Designing a minibinder against a universal stress protein

The target is a universal stress protein from Pseudomonadaceae.

Target sequence: MRKILLAFDGSDSSKRAVQYVIDFARMHGATLDVHLINVQHEAVLYGEYVNDEMIDNMQQALLAKAREVLEWPAEQLKGAGIAQQTHALLGNVAEQVSIASKQLGCDTVVMGTRGLGSFSGMLLGSVATRVVHAVPVPVLLVK

Starting binder sequence: DDDVEIFFAYEKKKDGKEYYKIRIKTKNQDVLIIFRKQEGFEEKIKEFLDLFFSGYSKEKKKYLKDLVLKLIKKQ

Folding the sequences together gives this model.
């Protein structure tokens, strides 16, 4: 685990995932390269009165939101001395995670999760399930 | 002392893809790591376990690794 794609959405579990990565780097003396990603869903707008300017403004607002969400984890990693880069994207979360992990050469995807369930009913959220199926690298879920 | 709980699951999807799911609970951590069965996956599992249990005694680390690898081979 040396080049990590860390999906962050501002949830408590995603914050614990960031802390896990920090603790991992400190405990093992590992040099990590962390790519923080947030993907906002694209807005779909319909109607006679919807124009390209309105669509562009919405898309820019979503990207600004993604950048804002990534501010906290970027500062946490920077404060821990961990090399990091942020990626604010629009689209389908699992698709963008898959594309980014491949393009950046990540060896692991890290995500937070609220629940892991019982062994027989180990429940993944729909995003986590899609990511697991979309990427050829290990997926680490932090509760 | 260190109670370590390890949960293992195997999953084969309709498209034929196979996954090994390893949940490790300790006093301080609760993580699930999922590996796709593919060339080199056992080495990735060994590497992860070495790192995850690096703070443990050599004997306990070997015991826990051997346990997980044995569970994988049952599939």
């Amino acid at each position: 685990m040396r080049k990590i794609l860390l999906a962050f959405d501002g949830s408590d579990s995603s914050k614990r995932a960031v802390q896990y990565v920090i603790d991992f780097a400190r405990m093992h003396g590992a040099t990590l390269d962390v790519h923080l990603i947030n993907v906002q869903h694209e807005a779909v707008l319909y109607g006679e009165y919807v124009n390209d300017e309105m669509i562009d403004n919405m898309q820019q607002a979503l990207l600004a939101k993604a950048r804002e969400v990534l501010e906290w984890p970027a500062e946490q990693l920077k404060g821990a001395g961990i090399a990091q880069q942020t990626h604010a994207l629009l689209g389908n979360v699992a698709e963008q995670v898959s594309i980014a992990s491949k393009q950046l050469g990540c060896d692991t995807v890290v995500m937070g999760t609220r629940g892991l369930g019982s062994f027989s009913g180990m429940l993944l959220g729909s995003v986590a399930t899609r990511v697991v199926h979309a990427v050829p690298v290990p997926v680490l879920l932090v509760k | 002392d260190d109670d370590v709980e390890i949960f293992f699951a195997y999953e084969k999807k309709k498209d034929g893809k196979e996954y090994y799911k390893i949940r490790i609970k300790t006093k301080n951590q609760d993580v699930l790591i999922i590996f796709r069965k593919q060339e080199g996956f056992e080495e990735k599992i060994k590497e992860f376990l070495d790192l995850f249990f690096s703070g443990y005694s050599k004997e306990k680390k070997k015991y826990l690794k051997d346990l997980v690898l044995k569970l994988i081979k049952k599939q």

All the structures and binding changes described here are computed predictions, not experimental observations.

What happens with the edit Phe35 to Ile, in the binder's third strand? The modelled interface deteriorates. Both side chains rest on target Pro138, but neighboring binder Arg36 loses its hydrogen bonds to the target backbone at His133 and Val135, while binder Glu47 gains one at target Met1. The aromatic ring may help position this end of the strand.

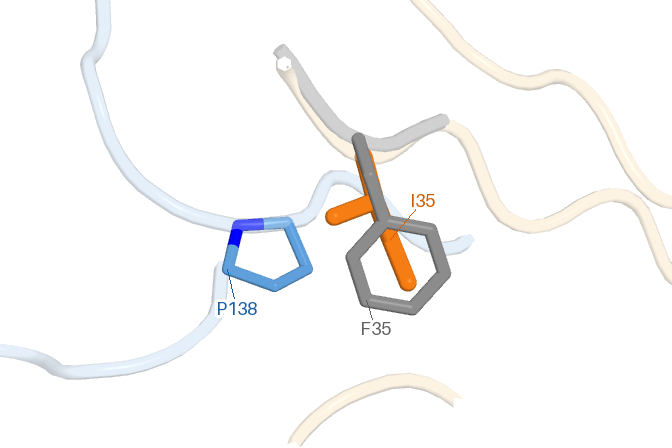
Phe35 to Ile beside target Pro138, with the old side chain gray, the new one orange and the target blue. Each close-up shows one of several predicted models, with close polar atoms joined by dashes; a bond that most other predictions lack is treated as absent in the text.

How about Asp30 to Gln with Arg36 to Met, at opposite ends of that strand? Computed binding goes down sharply. Asp30 pairs its backbone with target Lys143, and methionine cannot reproduce arginine's hydrogen bonds. The mutant has no reliable placement on the target, and either edit could be responsible.

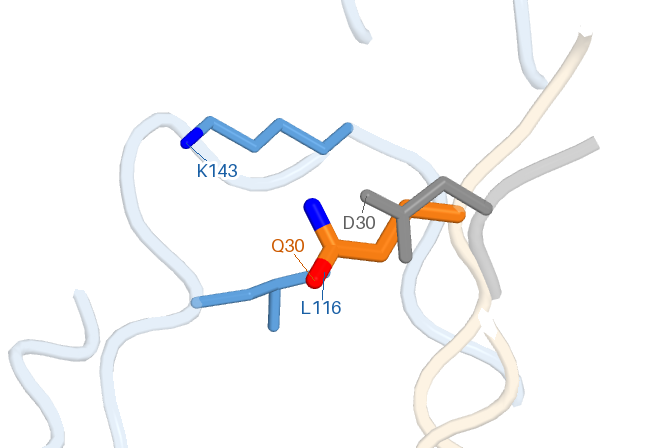
Asp30 to Gln, near target Leu116 and Lys143.

What if Asp30 to Phe comes with Phe7 to Met, in the first strand? This mutant comes out far behind in the prediction, with an uncertain binding position. Phe7 has no consistent target contact in the starting design, so suspicion falls on losing aspartate beside target Lys143, though the effects cannot be separated.

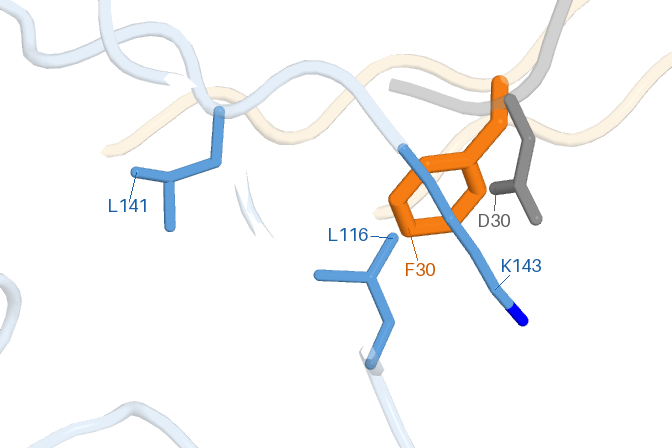
Asp30 to Phe, overlaid on the earlier pose, with target Leu116, Leu141 and Lys143.

What does Asp30 to Glu do alone? It is predicted to weaken binding. Glutamate keeps the negative charge and the backbone bond to target Lys143, but leans on target Leu116 instead of that lysine, and binder Val31 loses contact with target Val142. The extra carbon may disturb the local fit.

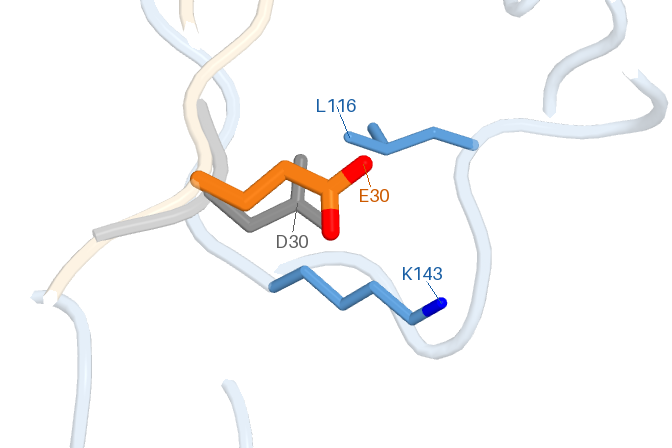
Asp30 to Glu, with target Leu116 and Lys143.

How does Phe35 to Leu fare with Lys17 to Thr, in the second strand? Computed binding goes down. Leucine still meets target Pro138, while threonine gives up a faint contact with target His133. Binder Leu32 and Ile33 lose contacts, and Arg36 again loses its bond to His133, hinting that the ring at 35 steadies its neighbors.

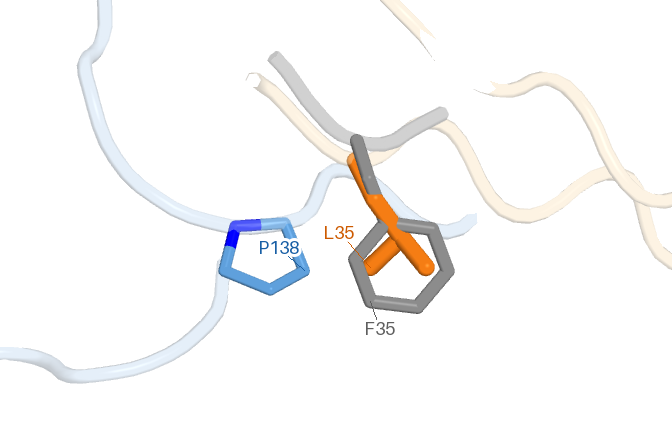
Phe35 to Leu, beside target Pro138.

And Asp30 to Met by itself? The mutant is much less likely to bind, by the model, which cannot place it with confidence. Of the replacements here, only acidic glutamate avoids a large setback, suggesting that a negative charge beside target Lys143 matters along with the backbone bond.

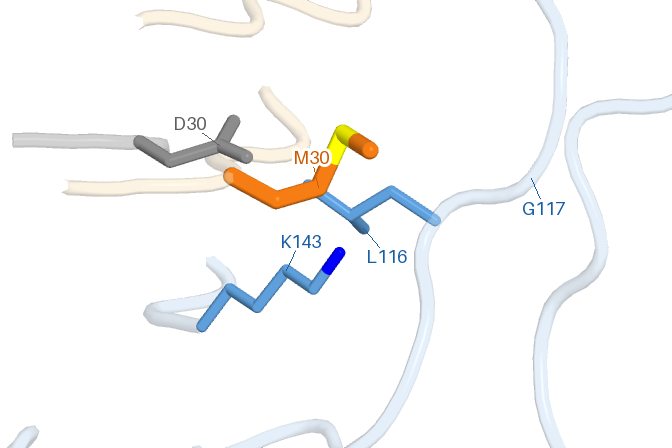
Asp30 to Met, overlaid on the earlier pose, with target Leu116, Gly117 and Lys143.

What about Arg23 to Ala in the second strand, plus Phe48 to Ile in the first helix? The modelled interface deteriorates badly, leaving no dependable arrangement. Arg23 lies against target Leu116 and Met122, and Phe48 against Leu140. Removing the arginine could ease repulsion from target Lys143, but shrinking both side chains probably costs more in packing.

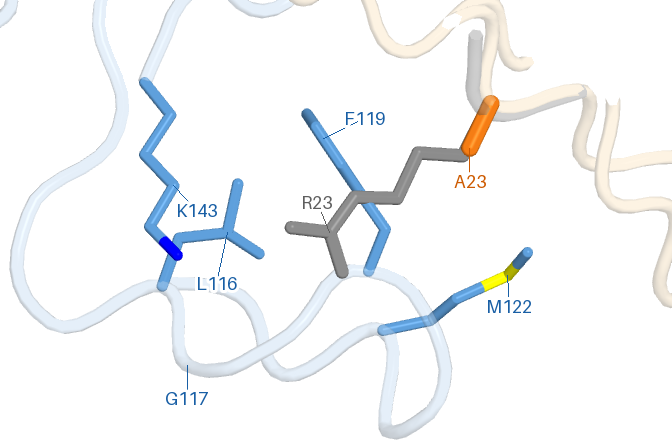
Arg23 to Ala, with target Leu116, Met122 and Lys143 among its neighbors.

Does Leu32 to Ile, in the middle of the third strand, make a difference? The modelled interface improves, and this mutant replaces the start as the working design. Isoleucine keeps the backbone bond and packing with target Leu141, trading Leu116 and Met122 for Lys143. Elsewhere, binder Phe7 reaches target Met122, binder Glu11 hydrogen bonds to His133, and binder Arg23 leaves Leu116 and bonds to the backbone of Ser120. Side chains that branch next to the backbone suit strands, so isoleucine may help seat the whole sheet.

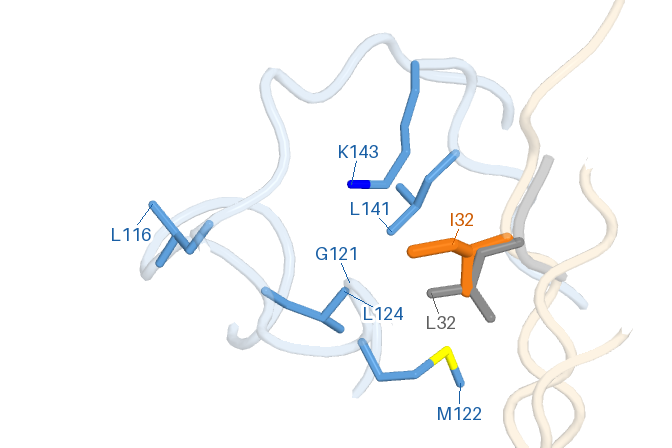
Leu32 to Ile, with target residues including Leu116, Met122, Leu141 and Lys143.

What follows from Ile32 to Val with Lys21 to Ile, in the second strand? The pair is predicted to weaken binding greatly. Ile21 settles against target Met122, which lysine only grazes. Val32 keeps its backbone bond but exchanges packing with target Leu141 and Lys143 for Leu116, and binder Glu11 loses its bond to His133. Valine may be too short, though Ile21 could share the blame.

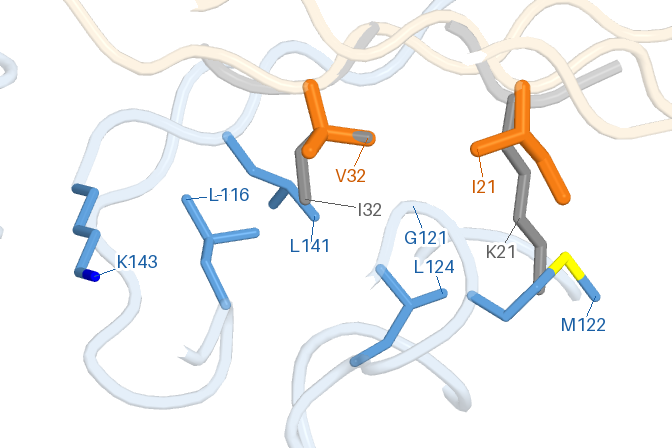
Ile32 to Val and Lys21 to Ile, near target Leu116, Met122, Leu141 and Lys143.

How do Gln38 to Val, in a loop, and Lys44 to Leu, in the first helix, fare? They come out far behind in the prediction, without a trustworthy bound structure. Gln38 hydrogen bonds to the backbone of target Pro136, which a valine side chain cannot do, and leucine may lack lysine's reach to target Pro138.

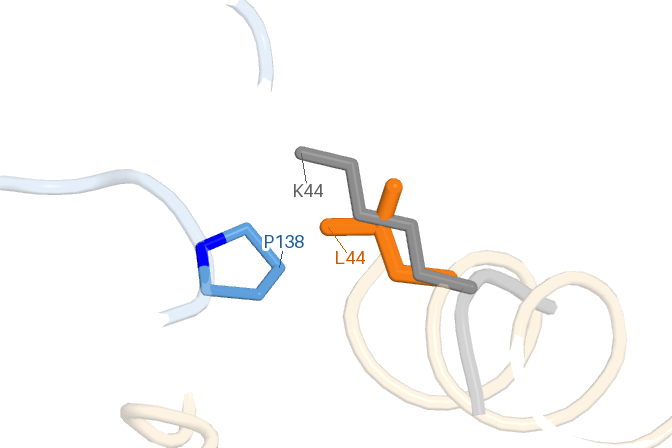
Lys44 to Leu, beside target Pro138.

What if third-strand Ile33 to Leu accompanies Leu51 to Ile, in the first helix? Computed binding falls steeply. Residue 33 keeps target Leu140 but loses Pro138, while residue 51 still touches target Phe24 and His28 but loses its backbone bond to His28. Branching may matter, since isoleucine generally prefers strands and leucine helices.

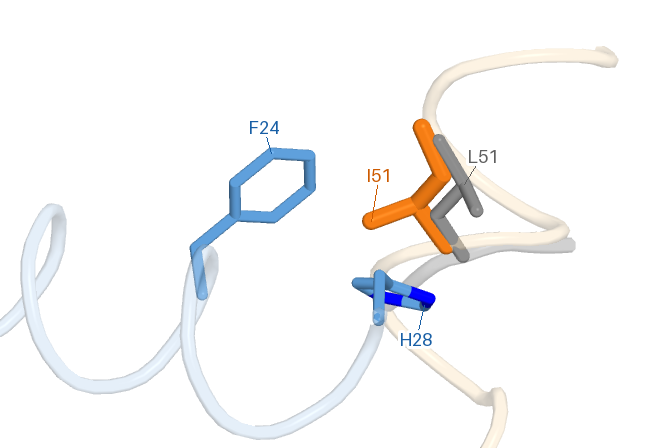
Leu51 to Ile, with target Phe24 and His28.

And Ile33 to Val with Phe48 to Ser? By the model, this mutant is far less likely to bind, and its position is unresolved. Both original residues press on target Leu140, so a shorter branch and a small polar group probably leave that hydrophobic patch poorly covered.

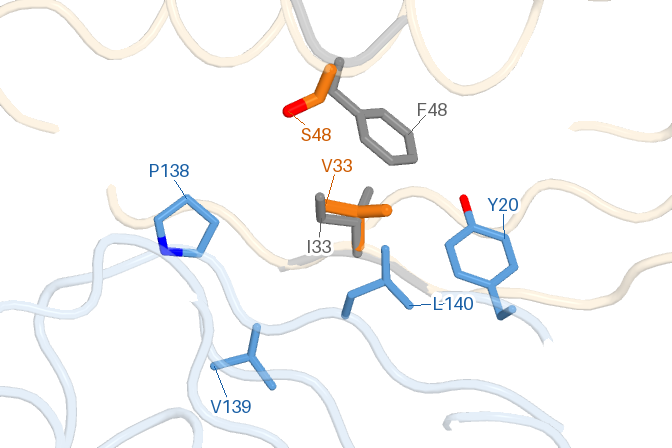
Ile33 to Val and Phe48 to Ser, with target Tyr20, Pro138, Val139 and Leu140.

What comes of third-strand Ile34 to Val together with Leu51 to Glu? Computed binding goes up, and both edits join Ile32 in the working design. Val34 gives up target Leu141 but retains Val132 and the backbone bond to Val139. Glu51 preserves leucine's contacts with target Phe24 and His28 and adds a hydrogen bond to the backbone of Met1, while binder Phe52 now meets target Tyr20. Glutamate may suit this spot because its stem can pack while its tip accepts a hydrogen bond, but neither edit is tested alone.

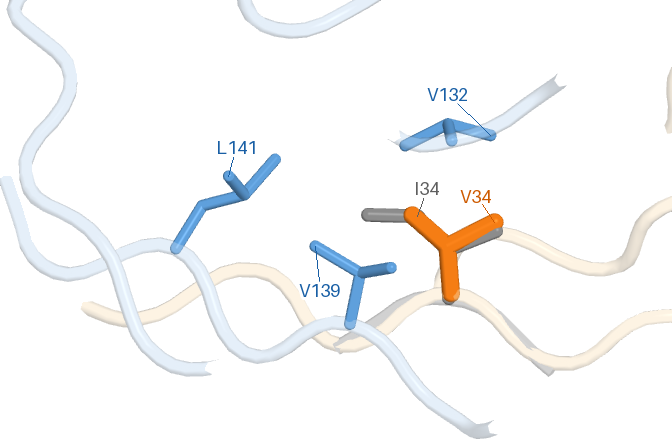
Ile34 to Val, with target Val132, Val139 and Leu141.

How about Lys25 to Glu in the second strand, with Phe52 to Val in the first helix? The modelled interface deteriorates severely, and no clear docking emerges. Lys25 has no lasting target contact, so losing the ring against target Tyr20 is a plausible cause, although the charge reversal could contribute.

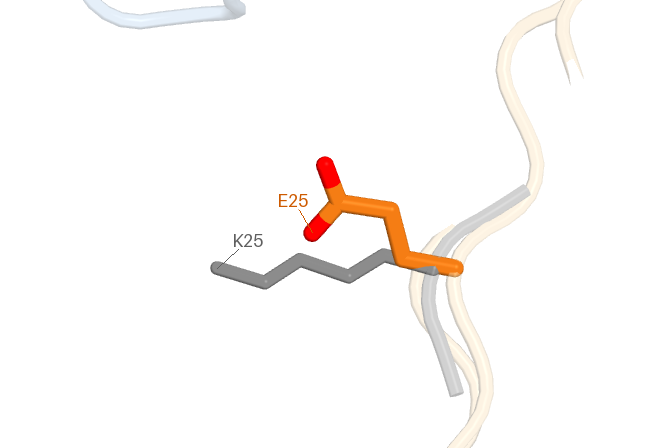
Lys25 to Glu, overlaid on the earlier pose, with no target residue close enough to draw.

What do Lys21 to Leu and Glu51 to Ser do together? They are predicted to weaken binding substantially. Leu21 makes fuller contact with target Met122, but Ser51 loses the bond to target Met1 and the packing against His28. Binder Phe7 and Glu11 also lose contacts, as in the Ile21 mutant, so a hydrophobic residue at 21 may displace the first strand.

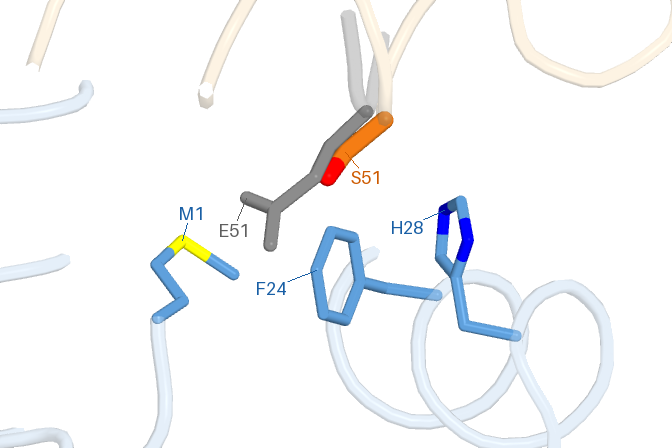
Glu51 to Ser, with target Met1, Phe24 and His28.

What about Val31 to Thr, in the third strand, plus Phe52 to Lys? The mutant lands far behind in the prediction, with no convincing placement. Val31 nestles among target Tyr20, Leu140 and Val142, and Phe52 also touches Tyr20. Both edits bring polar groups to a largely hydrophobic patch, where burying them is probably costly.

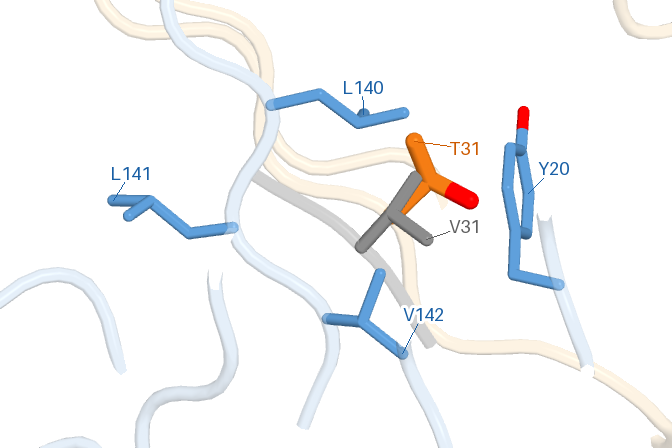
Val31 to Thr, overlaid on the earlier pose, near target Tyr20, Leu140 and Val142.

What does Phe52 to Tyr do on its own? Computed binding drops sharply. The ring that meets target Tyr20 gains only a hydroxyl, which may lack room or a bonding partner. The mutant's bound structure is too uncertain for contacts to explain the result.

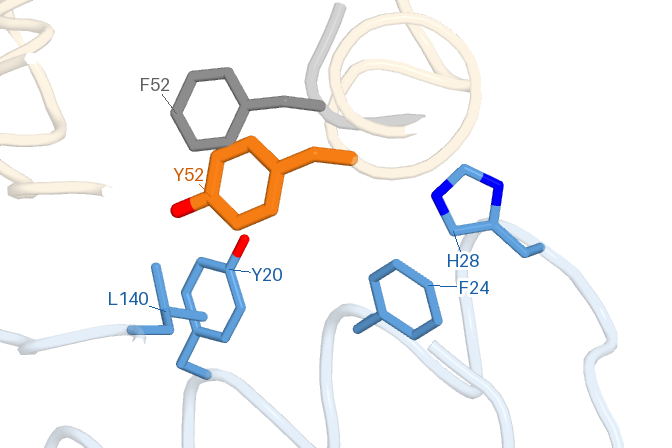
Phe52 to Tyr, overlaid on the earlier pose, with target Tyr20, Phe24, His28 and Leu140.

The best design overall carries Leu32 to Ile, Ile34 to Val and Leu51 to Glu. It comes out far ahead of the start in the prediction, with a confidently modelled interface.

Final binder sequence: DDDVEIFFAYEKKKDGKEYYKIRIKTKNQDVIIVFRKQEGFEEKIKEFLDEFFSGYSKEKKKYLKDLVLKLIKKQ

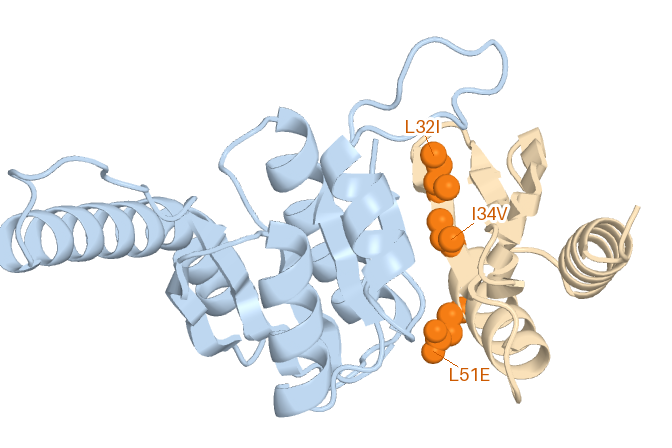
The final complex, with the target pale blue, the binder pale orange and the changed side chains as orange spheres.

For this target, the predictions favor a binder strand whose positions 30, 32 and 34 pair backbones with target Lys143, Leu141 and Val139. Along it they prefer a short acid at 30, hydrophobic residues branched near the backbone (Val31, Ile32, Ile33 and Val34), and phenylalanine at 35 against target Pro138.

On the binder's helix, the favored design sets Phe48 against target Leu140, Phe52 against Tyr20, and Glu51 against Phe24 and His28, within bonding reach of Met1. On the sheet, binder Phe7 and Arg23 cover target Ser120 and Met122, while binder Glu11, Lys13 and Tyr19 surround His133.

Single edits argue against lengthening or neutralizing Asp30, placing isoleucine at 35, or adding a hydroxyl to Phe52. With less certainty, because the edits come in pairs, the predictions also disfavor hydrophobic replacements at 21, 36, 38 and 44, and smaller or more polar side chains facing target Tyr20 and Leu140.